# Substitutions in a minibinder against a fungal lipase-type protein

The target is a fungal lipase-type domain-containing protein from Pleosporomycetidae.

Target sequence: MVQVTYLLTSILLAGNALAFPLEDEIIDIDHASEMAKKKSKPISKPLDQKLFDRLVFMEQYASAAYCKSQQSTPGNLVTCKSKTCDLVTAANATTAIEYERKDLSTDVTGFVALDPTNKLIVVSFRGTNTIANWITNLSFDQVATHLCPKCTAHRGFWQSWLDSRTAILTAVYAIQKQNPKYQIVTMGHSLGGAIAQLAAADLRFTYKLKVEAYSYGSPRIAGHELSEFITKQGDNYRVTHYNDIVPDVPKIGMGYEHVSPEYHIEEATGVPVLPKHINIFEGTRSLEGNARHMWMTVNAHMWYFNWISACTGMVKM

Starting binder sequence: MELPTDVSEETLKEIKEKLKVAKEIAKETGWKVQLIRSNVNGMLFIEVFNPESDDDDIIIFIID

A model of the two together, with the target as the first chain:
């Protein structure tokens, strides 16, 4: 049975890609079956309910970064026309800044919010909505960072953080001055998740802030040394879903690794997620979670407890 | 469609094996199969896609 999904994000053949002619060959069924098989993980217990609820809640802040209500005029209640952030709205969260950078080669969109109900300072980054085209056009160059020796990050993701850092820090410090006990959290989906992890790493190391980072469908963001550095900082919640294409790129063979651990949702797209569906995998090079699937989909990328990017207007031609 | 000639024997074997599975899926769905290399990042993909749709109806095999 084919895994056909109802995903509304446009798929384009990459303008920077070369299609190859295919040759028909006699299929070796035993080899094809071998590639399709995956080693199953030992049975694990359901995720702790309090942690599960926190992952669900933080996903709604990631979703809100896609909504126009958070993309120009700060000071208002966080709302989602898509109904994907009702818990955040109910927490009386308001934005302190809303940023949309379209004037340079890096396009960084997101917000800083105050959540008085949960006592949070929230930094949310928007992702992208043209996934297949984005992956084929993404440079995989790495750049050195000041975070540790030999610590390299994806050039674009690191630069996106640097471009937004001063404005974000100014807002975070202003809120913290009035609310010194509030917990700082970063989050994002897709590209936004990549930026959120790097933001947290820098806020922790350079600015000595206590920060929790939440990512949903994040690509690999860094080389080995930086991935291990962020892992050792702790308070990293990298969520993946089934066969989401995005967490599988760039490949480890291209010098990229993940922040550990992985909180992997092993349930089909569109099906409600329960604590028993989330398995934890450790290691910056682990292939046991998302990466164990033989093929990937864009549809799995769009479902993280809800349709996380649903607020994005999709351009249909 | 011709297979790439500038990849290792191991990579070529992986492409052939994954392509067999991709063609089975395409047969069941009526979808098309293509092998794509990014000129930007060098990644190879096998895509099974619905040519009648601009939607994200796509299955992707990543080649190491």
């Amino acid at each position: 049975m084919v895994q056909v999904t109802y995903l509304l994000t446009s798929i384009l053949l990459a303008g920077n890609a070369l299609a190859f002619p295919l040759e028909d060959e006699i299929i070796d069924i035993d080899h094809a079956s071998e590639m399709a098989k995956k080693k199953s993980k030992p049975i694990s217990k359901p995720l702790d309910q309090k942690l599960f609820d926190r992952l669900v809640f933080m996903e709604q802040y990631a979703s809100a970064a896609y909504c126009k209500s958070q993309q120009s005029t700060p000071g208002n209640l966080v709302t989602c026309k898509s109904k994907t952030c009702d818990l955040v709205t109910a927490a009386n969260a308001t934005t302190a800044i809303e940023y949309e950078r379209k004037d340079l080669s890096t396009d960084v969109t997101g917000f800083v919010a105050l959540d008085p109900t949960n006592k949070l300072i929230v930094v949310s980054f928007r992702g992208t909505n043209t996934i297949a085209n984005w992956i084929t056009n993404l440079s995989f160059d790495q750049v050195a960072t000041h975070l540790c020796p030999k610590c390299t990050a994806h050039r674009g993701f690191w630069q996106s953080w640097l471009d937004s850092r001063t404005a974000i820090l100014t807002a975070v410090y202003a809120i913290q001055k009035q609310n010194p006990k509030y917990q700082i959290v970063t989050m994002g989906h897709s590209l936004g998740g990549a930026i959120a992890q790097l933001a947290a790493a820098d806020l922790r190391f350079t600015y000595k802030l206590k920060v929790e980072a939440y990512s949903y469908g994040s690509p690999r963001i860094a080389g080995h040394e930086l991935s291990e550095f962020i892992t050792k900082q702790g308070d990293n919640y990298r969520v993946t879903h089934y066969n989401d294409i995005v967490p599988d790129v760039p490949k480890i063979g291209m010098g990229y690794e993940h922040v550990s651990p992985e909180y992997h949702i092993e349930e089909a797209t569109g099906v409600p997620v329960l604590p028993k569906h989330i398995n934890i995998f450790e290691g910056t090079r682990s292939l046991e979670g998302n990466a164990r699937h033989m093929w990937m989909t864009v549809n799995a990328h769009m479902w993280y407890f809800n349709w996380i990017s649903a607020c994005t207007g999709m351009v249909k031609m | 469609m011709e297979l790439p000639t500038d990849v290792s024997e191991e990579t070529l074997k992986e492409i052939k094996e994954k392509l067999k599975v991709a063609k089975e899926i395409a047969k069941e769905t009526g979808w098309k199969v293509q092998l794509i290399r990014s000129n930007v990042n060098g990644m190879l993909f096998i895509e099974v896609f619905n040519p009648e749709s601009d939607d994200d109806d796509i299955i992707i095999f990543i080649i190491d």

None of these binders has been made or assayed, and all structures and effects on binding are computed predictions.

## Round 1: Met1→Gln/Ser38→Arg

With Met1→Gln/Ser38→Arg, predicted affinity is much lower, so the starting design remains the reference for comparison. Binder Met1 lies against target Pro21, a contact that glutamine does not keep. Ser38, on the binder's first strand, hydrogen-bonds to the backbone of target Thr136. Arginine still bonds to that threonine, but the binder docks differently. The long side chain may fit poorly where serine sits, although either substitution could be responsible.

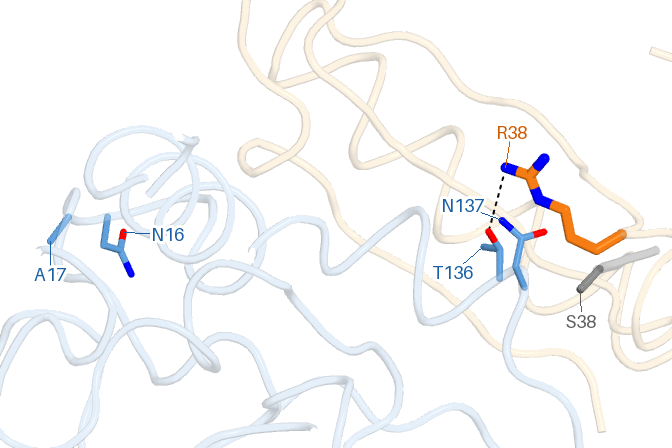
Ser38→Arg near target Asn16, Ala17, Thr136 and Asn137, with the old side chain gray, the new one orange and target residues blue. Each close-up shows one of several predicted models, with close polar atoms joined by dashes; a bond that most other predictions lack is treated as absent in the text.

## Round 2: Lys23→His

Lys23→His leaves predicted affinity essentially unchanged and is not kept. In the binder's first helix, lysine hydrogen-bonds to the backbone of target Glu23. Histidine makes no lasting contact, and the binder moves somewhat. The lysine's bond therefore appears dispensable.

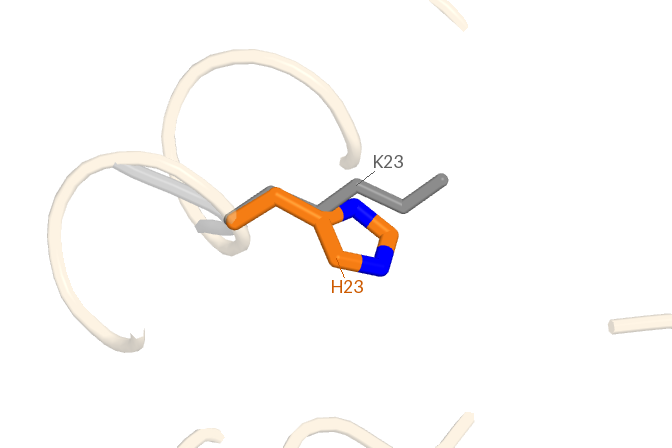
Lys23→His, with the old binder superposed on the new pose and no target residue near enough to show.

## Round 3: Thr29→Glu/Asp54→Asn

The Thr29→Glu/Asp54→Asn variant is predicted to bind about as tightly as the reference, which stands. Neither helix position 29 nor loop position 54 of the binder engages the target consistently, before or after. Moving a negative charge between such sites seems to matter little.

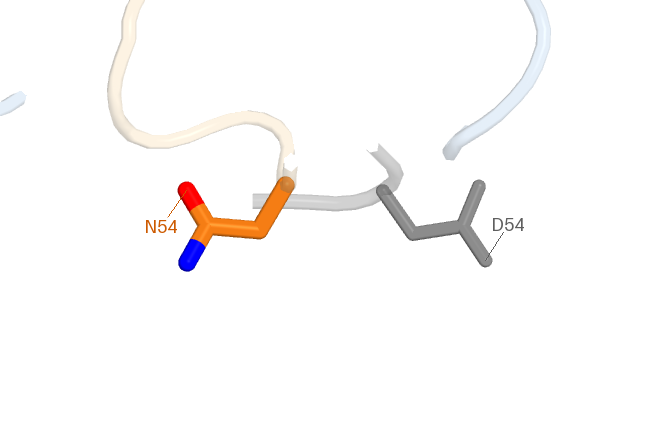
Asp54→Asn, with the old binder overlaid on the new pose and no target residue in range.

## Round 4: Ile58→Val/Ile62→Leu

Ile58→Val/Ile62→Leu gives higher predicted affinity, and this design becomes the reference. Binder loop residue 58 exchanges target Val298 for Ile11. On the third strand, Leu62 keeps the isoleucine's contacts with target Ile245 and Asp248, gives up Lys251, and reaches Val249 and Met296. Elsewhere, binder Asn39 gains a hydrogen bond to target Asn16, and binder Phe45 meets target Leu12.

Leucine branches farther from the backbone than isoleucine and may suit this largely nonpolar patch better, but the effects of the two substitutions cannot be separated.

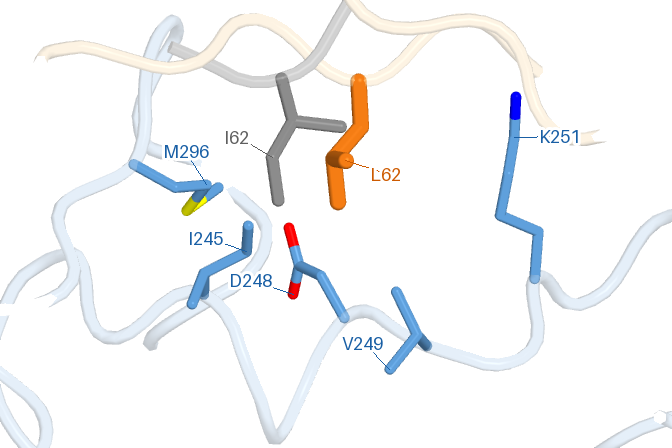
Ile62→Leu among target Ile245, Asp248, Val249, Lys251 and Met296.

## Round 5: Lys32→Gln/Ser38→Asp

After Lys32→Gln/Ser38→Asp, the binder is predicted to bind far more weakly, and both substitutions are discarded. Binder position 32 has no persistent partner in either form. Asp38 only grazes target Thr136 and lacks the serine's hydrogen bond. As the binder repositions, its Pro4 and Leu35 lose target Phe20, while its Asn41 gains a bond to the backbone of target Phe140.

Replacements of opposite charge at position 38 have now both accompanied large predicted losses. This suggests a preference for a small, neutral hydroxyl side chain, though neither replacement is examined alone.

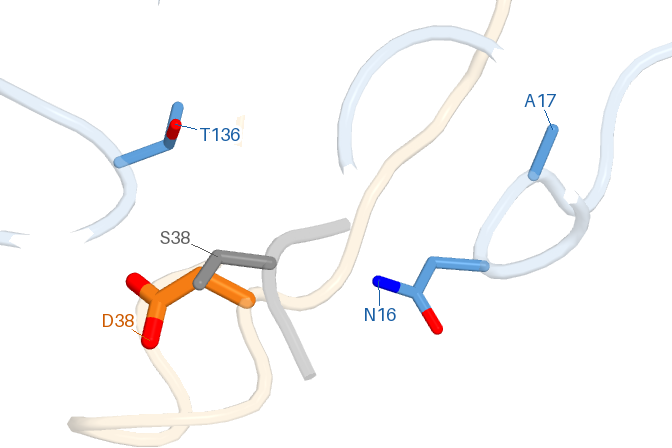
Ser38→Asp beside target Asn16, Ala17 and Thr136.

## Round 6: Glu28→Ile/Asn39→Tyr

Predicted affinity is lower for Glu28→Ile/Asn39→Tyr, so the reference is retained. Binder helix position 28 stays out of steady contact. Loop residue Asn39 hydrogen-bonds to target Asn16 through both backbone and side chain, whereas tyrosine abandons these bonds and rests against target Leu18. Binder Ile36 also loses target Leu12 and Ala17. The binder's Met43 trades target Met254 for Ile135, and its Phe45 reaches target Thr136. The added nonpolar contacts may not repay the lost bonds, although Ile28 could also contribute.

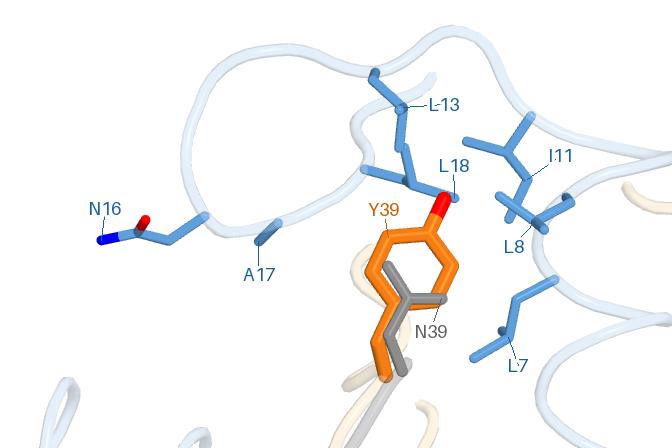
Asn39→Tyr with target Leu7, Leu8, Ile11, Leu13, Asn16, Ala17 and Leu18.

## Round 7: Glu14→Asp/Asp55→Pro

The Glu14→Asp/Asp55→Pro design is predicted to bind more tightly and takes over as the reference. Binder position 14, in the first helix, holds no contact with either acid. At loop position 55, aspartate has no regular partner, but proline touches target Ile11 as the binder resettles. Its ring offers a nonpolar surface and restricts the backbone, either of which might help. A contribution from Asp14 cannot be excluded.

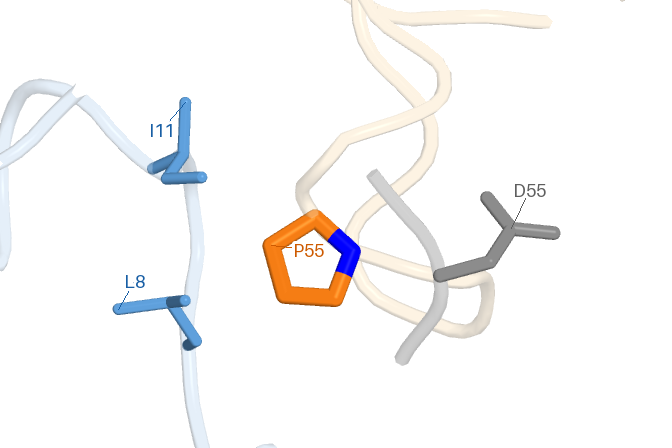
Asp55→Pro near target Leu8 and Ile11, with the old binder superposed on the new pose.

## Round 8: Glu47→His

For Glu47→His, predicted affinity is higher, and the substitution is carried forward in a new reference. Glu47, on the binder's second strand, hydrogen-bonds to target Ser10 and the backbone of Ile11, and also touches Leu12. Histidine keeps none of this, and binder Pro55 loses target Ile11 too. In the adjusted complex, however, binder Asp56 settles against target Thr130 and Ile131 and bonds to the Ile131 backbone.

The benefit is probably indirect: releasing the target's N-terminal segment may let the Asp56 loop find a better seat. A substitution can thus remove hydrogen bonds and still improve the prediction.

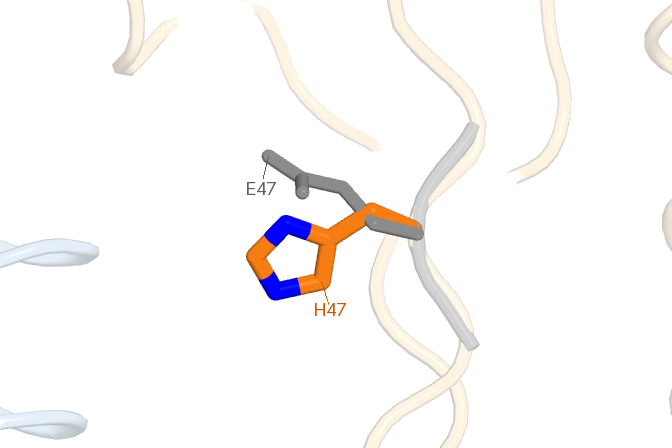
Glu47→His, with the old binder overlaid on the new pose and no target residue close enough to appear.

## Round 9: Asp56→Trp

Asp56→Trp is predicted to bind more weakly and is set aside. The binder's aspartate touches target Thr130, Ile131 and Val298 and hydrogen-bonds to the backbone of Ile131 and Ala132. Of these, tryptophan retains only Val298, spreading instead over target Met302, Trp307, Met314, Val315 and Lys316. Binder Asp57 gains a hydrogen bond to target Asn299 and a salt bridge to Lys316. Even this broad new surface apparently fails to replace the aspartate's backbone bonds.

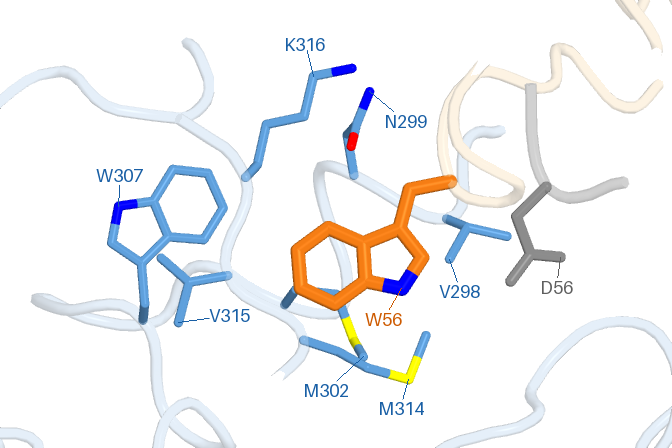
Asp56→Trp with target Val298, Asn299, Met302, Trp307, Met314, Val315 and Lys316.

## Round 10: Phe49→Tyr

Phe49→Tyr makes no appreciable difference to predicted affinity, and phenylalanine stays. Neither ring, on the binder's second strand, makes sustained contact with the target. Despite some movement of the binder, the added hydroxyl finds no partner across the interface.

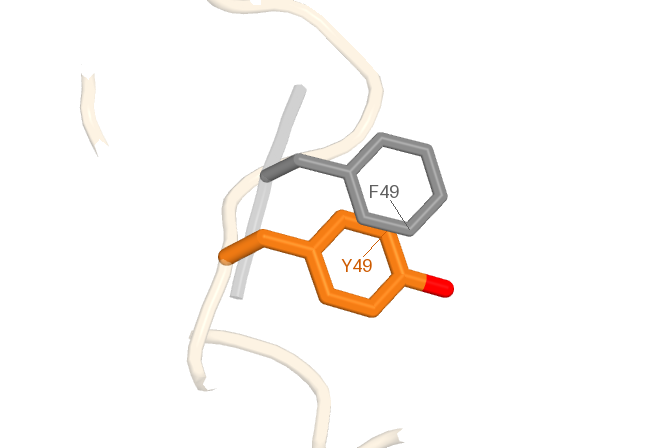
Phe49→Tyr, with no target residue within drawing distance.

## Round 11: Ile63→Val

With Ile63→Val, predicted affinity holds level, and the reference is unchanged. Near the binder's C-terminus, isoleucine merely brushes target Lys251, while the valine variant hydrogen-bonds to it through the binder backbone. Such a bond at an exposed chain end may be worth little because water competes for both partners.

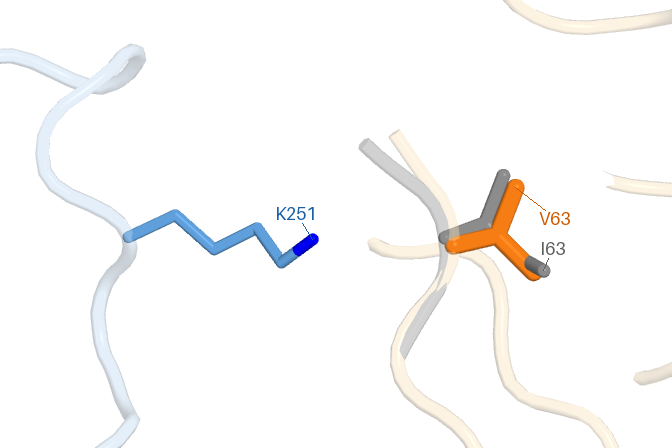
Ile63→Val beside target Lys251, with the old binder superposed on the new pose.

## Round 12: Gln34→Arg/Phe61→Leu

The binder carrying Gln34→Arg/Phe61→Leu has much the same predicted affinity as the reference and does not replace it. Binder position 34 forms no stable contact with either side chain. On the third strand, Phe61 lies against target Met294 and Trp295, and leucine retains only Trp295. A smaller hydrophobic side chain seems adequate here, at least alongside Arg34.

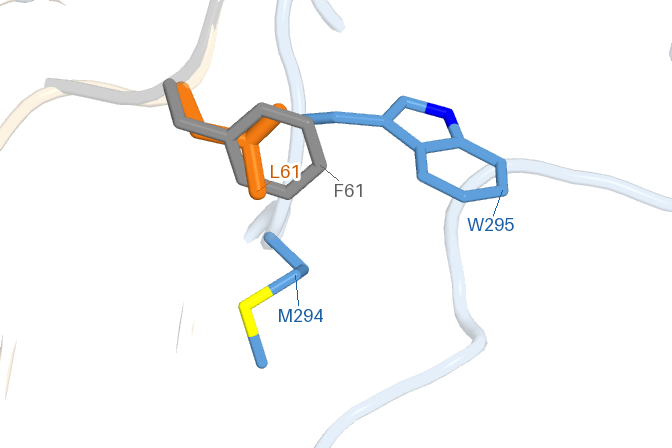
Phe61→Leu near target Met294 and Trp295, with the old binder overlaid on the new pose.

## Round 13: Asn41→Pro/Ile63→Val

Asn41→Pro/Ile63→Val is predicted to bind much more weakly, and neither substitution is adopted. Binder Val63 again bonds through its backbone to target Lys251. Because Ile63→Val alone is neutral in round 11, the loss points to Pro41.

Binder Asn41 hydrogen-bonds to the backbone of target Ile135 and Leu138 and leans on Phe140. Proline cannot donate hydrogen bonds and only skims target Phe140 and Met254. Its neighbors rearrange as well: binder Ser38 loses its bond to target Thr136, and binder Met43 loses target Phe140. New bonds from binder Asn39 to target Thr136 and Asn137 evidently do not compensate.

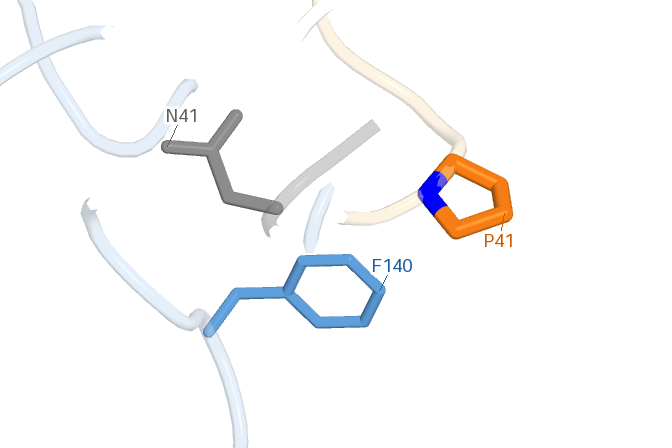
Asn41→Pro beside target Phe140, with the old binder superposed on the new pose.

## Round 14: Asp56→Asn

Predicted affinity is lower with Asp56→Asn, so aspartate is retained. Like tryptophan, the binder's asparagine keeps target Val298 but loses Thr130, Ile131 and Ala132. Binder Asp57 gains a bond to target Asn299, and binder Val58 meets target Val298.

Asparagine is nearly the size of aspartate, so bulk cannot explain both results. Target Ile131 and Ala132 begin a helix, where exposed backbone NH groups favor a negatively charged acceptor. Both replacements remove the carboxylate that probably fills this role.

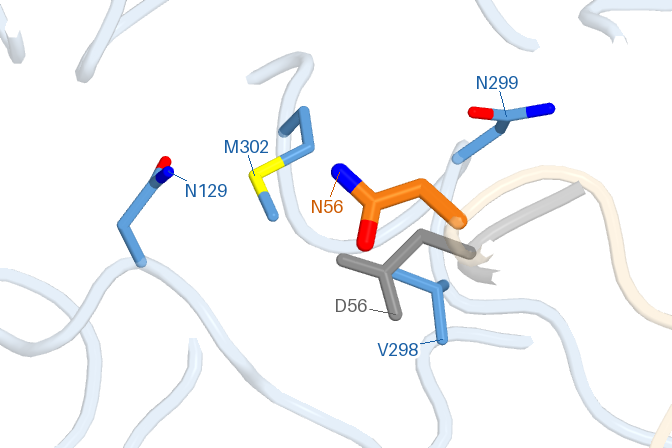
Asp56→Asn near target Asn129, Val298, Asn299 and Met302, with the old binder overlaid on the new pose.

## Round 15: Val33→Ile

Val33→Ile is neutral for predicted affinity and is not carried forward. This first-strand binder position touches target Leu22 in the starting design but has no regular partner in the current reference. The extra carbon of isoleucine does not restore one.

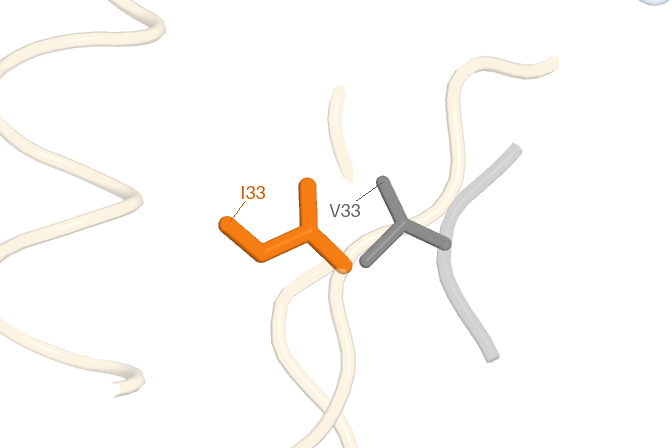
Val33→Ile, with no target residue near enough to include.

## Round 16: Glu2→Asp/Ile25→Leu

Glu2→Asp/Ile25→Leu leaves predicted affinity about where it was, and the reference stands. Neither original binder residue holds a contact. Asp2 lightly touches target Phe20 and Pro21, and helix residue Leu25 reaches target Trp295. The binder's Pro4 and Leu35 regain target Phe20, and its Gln34 meets target Ala19. The contacts do not explain why these additions bring no predicted gain.

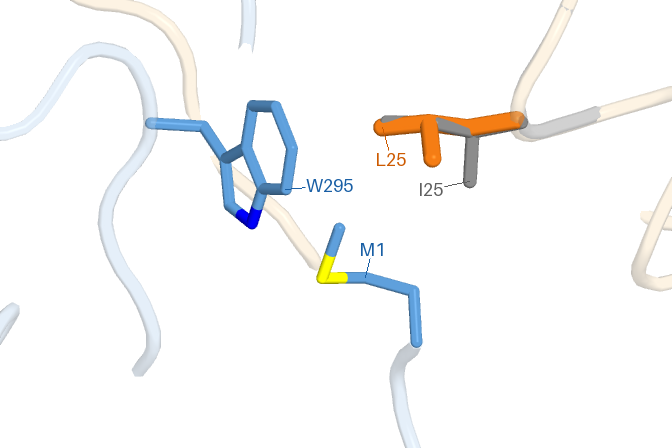
Ile25→Leu near target Met1 and Trp295, with the old binder superposed on the new pose.

## What the predictions favor

The best design is the one from round 8, carrying Glu14→Asp/Glu47→His/Asp55→Pro/Ile58→Val/Ile62→Leu. Its predicted affinity is much higher than that of the starting binder, and its interface is modelled with confidence.

Final binder sequence: MELPTDVSEETLKDIKEKLKVAKEIAKETGWKVQLIRSNVNGMLFIHVFNPESDPDDVIIFLID

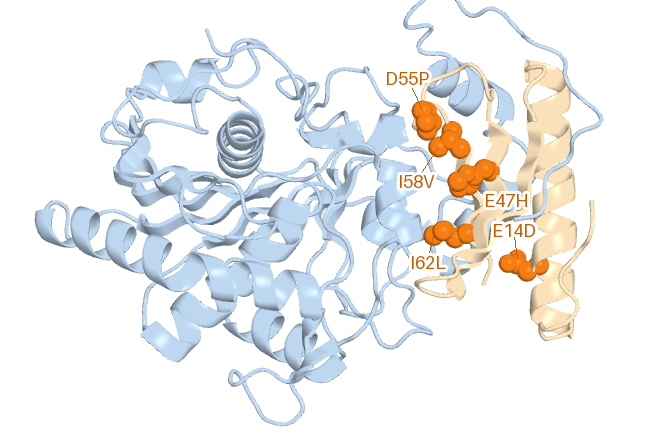
The whole final complex, with the target pale blue, the binder pale orange and side chains that differ from the start as orange spheres.

The predictions favor compact polar side chains that hydrogen-bond to the target backbone around residues 131 to 138. Binder Asp56 supplies a carboxylate for target Ile131 and Ala132, and binder Asn41 an amide for target Ile135 and Leu138. With less direct evidence, binder position 38 favors serine for target Thr136.

Hydrophobic side chains carry much of the remaining interface. The binder's Met43 meets target Phe140, Val249, Lys251 and Met254, and its Phe45 covers target Ile135. Binder Ile60 and Leu62 share target Ile245, and Ile60 also pairs with the backbone of target Met296. Binder Val21, Ile59 and Phe61 gather around target Trp295, with leucine apparently tolerated at 61. At the edge, binder Asp64 forms a salt bridge with target Lys251. Apart from 61 and 62, these positions are never varied, so their roles rest on the modelled structure alone.

The predictions argue against removing the carboxylate at binder position 56 or placing proline at 41, and more tentatively against a charged residue at 38, tyrosine at 39 or a return to glutamate at 47. Extra peripheral contacts offer little predicted benefit, and designs that keep the polar anchors to the target backbone fare better than those that trade them away.